Engineer: The target is a DUF5615 family PIN-like protein from Synechococcus elongatus: MKLLIDENLSPLLAQYAEQRRGYIAEAVHNIGFKRTSDEEIFAYAITHQQVVVTINYKDFLYLAQRLDPHPGVIVIREAGLSRSQQWERLDAALEYLEDLGTDLINQILEVKGIAEFRILQIPPL

The starting antibody Fv, with heavy (HC) and light (LC) chains each numbered sequentially, is: VH: EVQLVESGGGLVKPGGSLKLSCAASGFDFSDYLMSWVRQTPEKRLEWVAMINYNGRRKYYPDSVKGRFTISRDNAKNTLYLQMSSLRSEDTAMYYCARVGSAFRLAYWGQGTLVTVSA VL: DIQMTQSPASQSASLGESVTITCLASQTVSYLLAWYQQKPGKSPQLLIYAVDKLADGVPSRFSGSGSGTKFSFKISSLQAEDFVSYYCQQALGGRITFGGGTKLEIK

Co-folded model of the target and the binder:
Amino acid sequence: MKLLIDENLSPLLAQYAEQRRGYIAEAVHNIGFKRTSDEEIFAYAITHQQVVVTINYKDFLYLAQRLDPHPGVIVIREAGLSRSQQWERLDAALEYLEDLGTDLINQILEVKGIAEFRILQIPPL
Amino acid sequence: EVQLVESGGGLVKPGGSLKLSCAASGFDFSDYLMSWVRQTPEKRLEWVAMINYNGRRKYYPDSVKGRFTISRDNAKNTLYLQMSSLRSEDTAMYYCARVGSAFRLAYWGQGTLVTVSA
Amino acid sequence: DIQMTQSPASQSASLGESVTITCLASQTVSYLLAWYQQKPGKSPQLLIYAVDKLADGVPSRFSGSGSGTKFSFKISSLQAEDFVSYYCQQALGGRITFGGGTKLEIK
Repeated sequence: MKLLIDENLSPLLAQYAEQRRGYIAEAVHNIGFKRTSDEEIFAYAITHQQVVVTINYKDFLYLAQRLDPHPGVIVIREAGLSRSQQWERLDAALEYLEDLGTDLINQILEVKGIAEFRILQIPPL
Repeated sequence: EVQLVESGGGLVKPGGSLKLSCAASGFDFSDYLMSWVRQTPEKRLEWVAMINYNGRRKYYPDSVKGRFTISRDNAKNTLYLQMSSLRSEDTAMYYCARVGSAFRLAYWGQGTLVTVSA
Repeated sequence: DIQMTQSPASQSASLGESVTITCLASQTVSYLLAWYQQKPGKSPQLLIYAVDKLADGVPSRFSGSGSGTKFSFKISSLQAEDFVSYYCQQALGGRITFGGGTKLEIK
């Protein structure tokens, strides 16, 4: 699984995912995008087989309904998290997905807390 | 500079036990996924264990699962491999490696030799 | 686990020639494929990761390619120091397996 960290999250999450868990990860901040829409970010992620990590549930829910098949989306639902707390949520989410042993193709993983996850099939079957 | 130094290898009888250590320096050890890889006398490379940065997740191939335990002490910057129920086919040079993105192994120690012989 | 069949097991070549080493996976693997060089008496050294990305300090005469089940490693314009052993590695699902190795010998 490859990750794309949305610009509203710390770009250090990509570095942590790589160093601490061995994932391939990029941050939108570190790619040469100057002013890009969520649609352009999601299209980029689809082309590069990347799971988007974001706090923007509403926009990515809408895009995932329209642009299938997609690699999946991880949405951190809590607001106001520090960088350390953002990593705790992402780390826990990645651990949860490892335990499930499945991909996120056409799915959204909602991260509601360190131990609170919900997977949505988007688009619905 | 990244340095990894293995120790604790030696001669052991079949069924015996041995604990390997790897001293790490030159990087923030607690930020990295770590692995043990062995090379047999026939020069085959075999992955034998991996441990995540905080030590809570450990991974093994079936050939050593239940016999080997990887662990780490982040306060001492040290990686360990506890080997038990050793067999002659466990004879190898054991390398400590730092794991990067895409599970690449860019940094290896010099190895410590384990010989399992009656 | 995924088996990696590396060929050839040995290869003879002359200085300045090009060689290609192949790894076949027992099932489709991800981009998680790497190539290593090992000099006698030394630990392996990373050359290529993520199929085609050169590790830091690795000369451009080394290259990688492939997808699915078949991956290739090429050395262009062989130098004297290149006549050593080479290994592929896959890491799908975080489970690492290596090819059997290729020993490259000078003619």

Analyst: All structures and binding effects here are computed predictions, not measurements.

Engineer: HC D31 forms a salt bridge with target R20, while HC A102 bonds backbone to backbone with target G22 and rests against I24. If we make HC D31Q and HC A102F, do we lose affinity?

Analyst: Yes, predicted affinity falls sharply, and the complex cannot be modelled reliably. Glutamine gives up the charge and phenylalanine may crowd the backbone pairing, but either could be responsible. We keep the starting sequence.

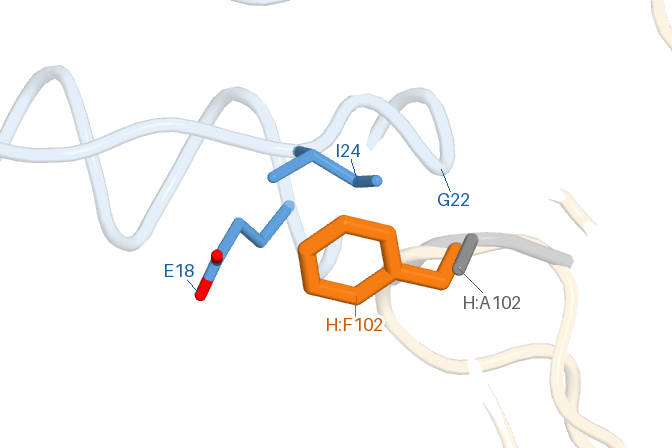
HC A102F is overlaid on the earlier pose near target E18, G22 and I24, with the old side chain gray, the new one orange and target residues blue. In every panel, a dashed line is a polar contact in that particular model; the discussion ignores those that don't recur across predictions.

Engineer: HC Y32 lies against target Q19 and hydrogen-bonds to it; LC G93 has no steady contact. Could you tell me whether HC Y32F with LC G93R makes a weaker binder?

Analyst: Not weaker; stronger, in the prediction. HC F32 still lies against Q19, and LC R93 hydrogen-bonds to the backbone of target G101. The hydroxyl seems dispensable, and arginine's reach may add an anchor. This becomes the parent sequence.

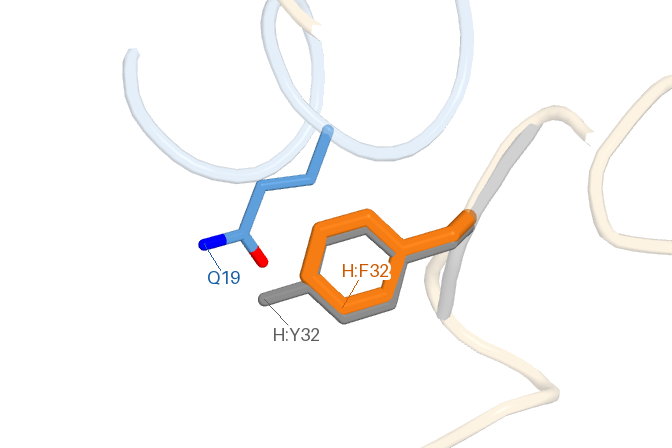
HC Y32F is shown beside target Q19.

Engineer: HC Y53 sits against target R20, W87 and D91, hydrogen-bonding to the last two, and HC Y59 hydrogen-bonds to target E98. Can HC Y53I with HC Y59N out-bind the parent sequence?

Analyst: No, it is predicted to fall far short, with no trustworthy placement. Isoleucine cannot make side-chain hydrogen bonds, and asparagine may be too short to reach E98. We keep neither.

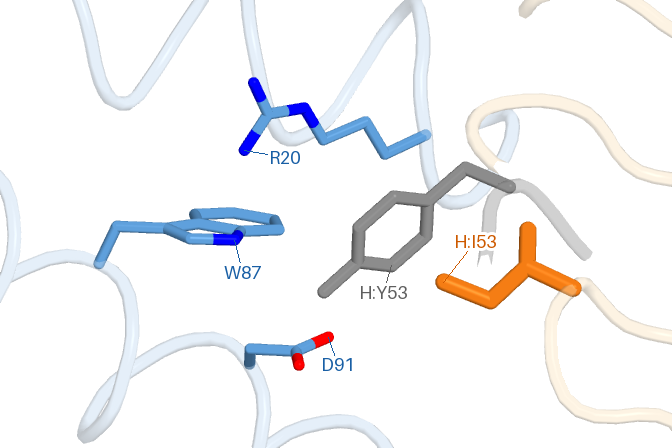
HC Y53I is shown with target R20, W87 and D91.

Engineer: HC L33 pairs its backbone with target Q19, and HC S101 leans on target E18. What consequence do HC L33Y and HC S101Y have for binding?

Analyst: Predicted binding becomes much weaker, and the arrangement is uncertain. Added rings might hold the binder's backbone away from the target loop, though I cannot say which matters. The parent sequence stands.

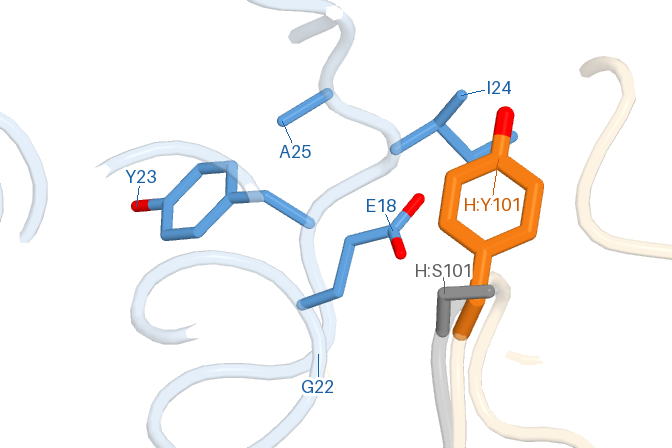
HC S101Y is overlaid on the earlier pose near target E18, G22, Y23, I24 and A25.

Engineer: HC R57 forms salt bridges with target E95 and D99. LC Y31 touches target K2 and I24 and hydrogen-bonds to the M1 backbone. Do HC R57Y and LC Y31K cost us affinity?

Analyst: Yes, predicted affinity drops steeply, with no dependable model of the complex. The design removes a positive charge from an acidic patch and adds one near target K2, and either could hurt. Both are dropped.

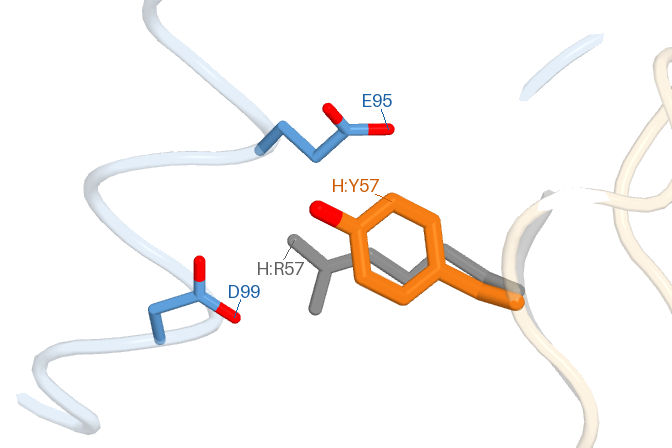
HC R57Y is overlaid on the earlier pose beside target E95 and D99.

Engineer: HC L33 has its backbone bond to target Q19, and HC F103 only grazes target R21 and G22. I wonder whether HC L33N with HC F103L weakens the binder.

Analyst: Yes, it is expected to be far weaker, and it finds no convincing position. The old contacts don't explain this, since asparagine could make the same backbone bond. Perhaps these side chains support the binder's loops. We retain the parent sequence.

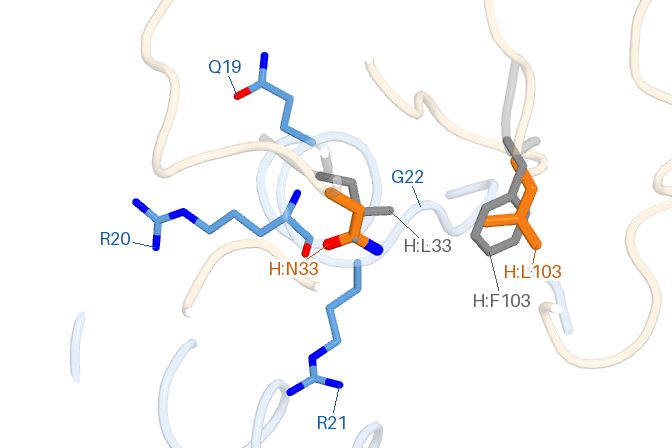
HC L33N and HC F103L are shown with target Q19, R20, R21 and G22.

Engineer: HC F32 rests on target Q19, and HC G100 brushes target E18 and G22. Can HC F32T with HC G100S beat the parent sequence?

Analyst: No, its predicted binding is far poorer. HC T32 hardly reaches Q19, while HC S100 touches as lightly as glycine. HC D31 settles against target R20, but HC Y53 loses its packing with target W87. The missing ring or a less flexible loop may be responsible. Neither substitution stays.

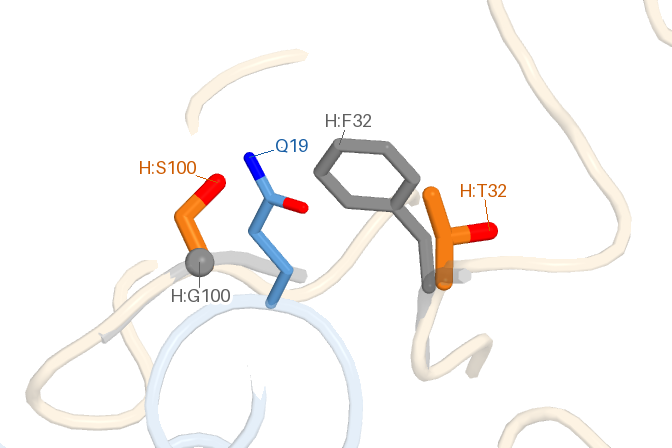
HC G100S and HC F32T are shown with target Q19.

Engineer: HC Y53 engages target R20, W87 and D91, and LC Y31 engages target M1, K2 and I24. What do HC Y53I and LC Y31A do to binding?

Analyst: Modelled binding becomes much weaker, without a reliable placement. Both replacements lose an aromatic surface and a hydroxyl, which probably matters, but HC Y53I again has a partner and cannot be blamed alone. The parent sequence remains.

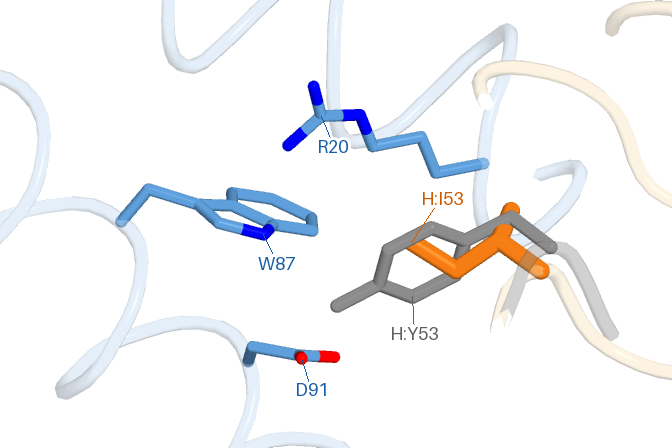
HC Y53I is overlaid on the earlier pose with target R20, W87 and D91.

Engineer: HC N52 lightly touches target R20, R21 and E95, and HC S101 leans on target E18. If we make HC N52I and HC S101G, do we lose affinity?

Analyst: No, we are predicted to gain it. HC I52 keeps the same light contacts, and HC G101 skims target E18, G22 and Y23. A backbone bond to target R20 is lost from HC D31 and gained at HC Y53. HC R57 now meets target E98, though it also nears the like-charged R21. The substituted residues' own contacts explain little, so the loops may simply seat better. This is the new parent sequence.

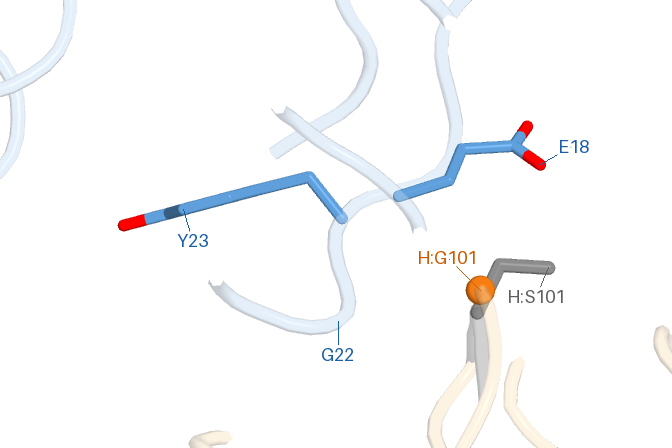
HC S101G is shown with target E18, G22 and Y23.

Engineer: HC L33 pairs with the target Q19 backbone, and HC Y53 spans target R20, W87 and D91. Would HC L33M with HC Y53D make a weaker binder?

Analyst: Yes, a much weaker one in the prediction. HC M33 keeps the backbone bond and adds packing with target R20 and R21. HC D53 forms salt bridges with those arginines but loses W87, D91 and the R20 backbone bond. The new charge pairs apparently cannot replace the tyrosine's fit, although methionine may contribute to the loss. We discard both.

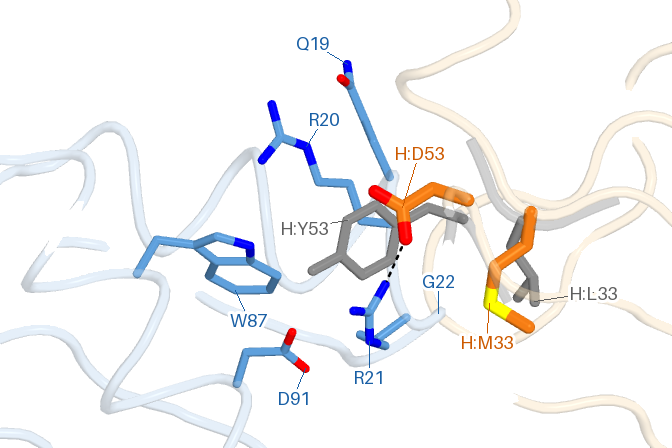
HC Y53D and HC L33M are shown with target Q19, R20, R21, G22, W87 and D91.

Engineer: HC L33 bonds to the target Q19 backbone, and HC G101 skims target E18, G22 and Y23. Can HC L33T with HC G101L out-bind the parent sequence?

Analyst: No, it is predicted to trail badly, and its placement is unresolved. Leucine may fit poorly beside acidic E18, or threonine may unsettle its own loop. The parent sequence is unchanged.

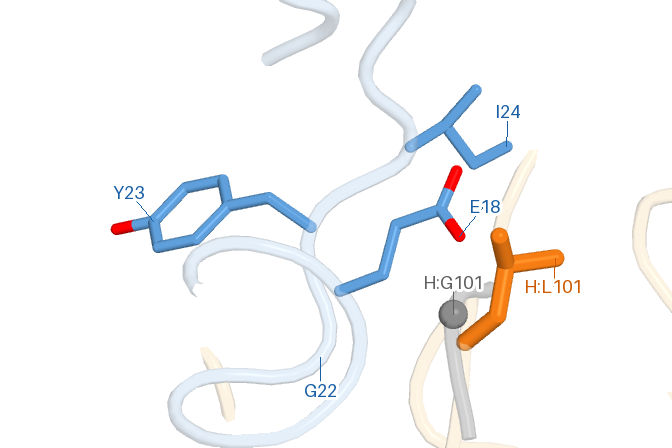
HC G101L is shown with target E18, G22, Y23 and I24.

Engineer: HC F103 rests against target G22, and LC G94 has no steady contact. What consequence do HC F103Y and LC G94Q have?

Analyst: Predicted binding becomes stronger. HC Y103 keeps that packing and hydrogen-bonds to the backbones of target R21 and G22, while LC Q94 meets target E98. HC L33 gains contact with R21, HC R56 bridges to target E95, and HC R57 moves off R21 but loses its packing with E98. Adding a hydroxyl while keeping the ring plausibly helps, though glutamine may share the credit. Both enter the parent sequence.

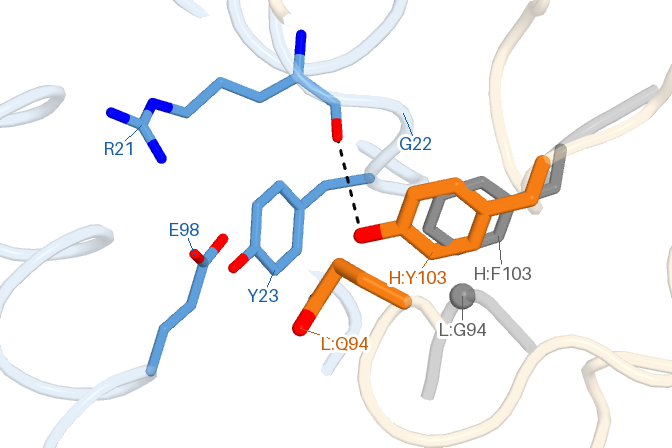
HC F103Y and LC G94Q are shown with target R21, G22, Y23 and E98.

Engineer: HC Y53 contacts target R20, W87 and D91, while HC G101 grazes target E18 and G22 through I24. Do we lose affinity with HC Y53A and HC G101R?

Analyst: Yes, predicted affinity falls. HC A53 holds R20 but loses W87 and D91, and HC R56 loses its bridge to target E95. HC R101 gains a salt bridge with E18, so a long side chain can fit there, but that seems insufficient compensation. We keep the parent sequence.

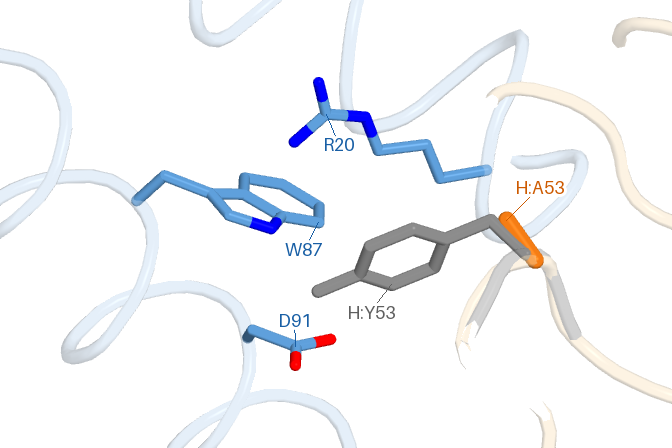
HC Y53A is shown with target R20, W87 and D91.

Engineer: Neither HC L105 nor LC A91 steadily touches the target. Could you tell me whether HC L105F with LC A91G weakens the binder?

Analyst: Not weaker, just about equivalent in the prediction. Neither new residue makes steady contact, which probably explains the tie. The parent sequence stays.

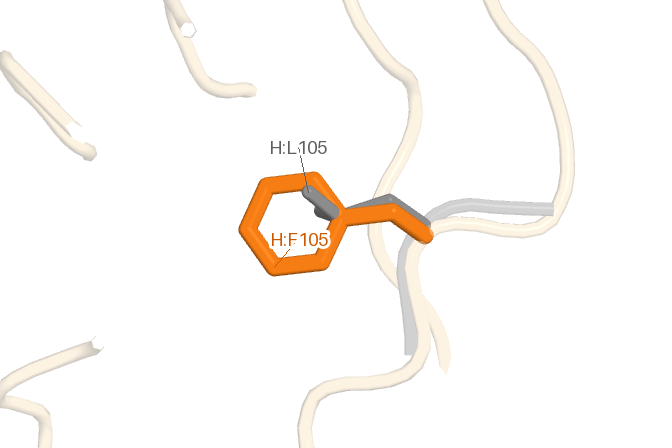
HC L105F is shown, with no target residue close enough to draw.

Engineer: Which design is best overall?

Analyst: The one carrying HC Y32F, N52I, S101G and F103Y with LC G93R and G94Q. It has a confidently modelled interface and far better predicted binding than the start.

Its sequence is: VH: EVQLVESGGGLVKPGGSLKLSCAASGFDFSDFLMSWVRQTPEKRLEWVAMIIYNGRRKYYPDSVKGRFTISRDNAKNTLYLQMSSLRSEDTAMYYCARVGGAYRLAYWGQGTLVTVSA VL: DIQMTQSPASQSASLGESVTITCLASQTVSYLLAWYQQKPGKSPQLLIYAVDKLADGVPSRFSGSGSGTKFSFKISSLQAEDFVSYYCQQALRQRITFGGGTKLEIK

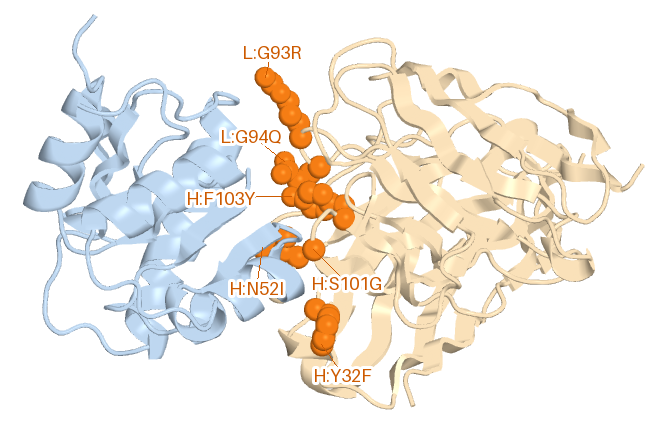
The whole final complex shows the target in pale blue, the binder in pale orange and side chains differing from the start as orange spheres.

Engineer: What does this target want from a binder?

Analyst: The predictions favor backbone hydrogen bonds along target Q19 to G22, supplied by HC L33, Y53, A102 and Y103. They favor aromatic rings too: HC F32 against target Q19, HC Y53 reaching W87 and D91, HC Y103 over G22, and LC Y31 against M1, K2 and I24.

Charges are complementary, with HC D31 facing target R20, and HC R56 and R57 facing the acidic patch of E95, E98 and D99. HC Y59 and LC Q94 also meet E98, while LC R93 reaches the target G101 backbone.

The predictions argue against replacing HC L33 or Y53, shrinking HC F32 or LC Y31, putting bulky hydrophobic groups at HC 101 or 102, and giving up the charges at HC D31 and R57. Every substitution comes in a pair, so each preference remains an inference.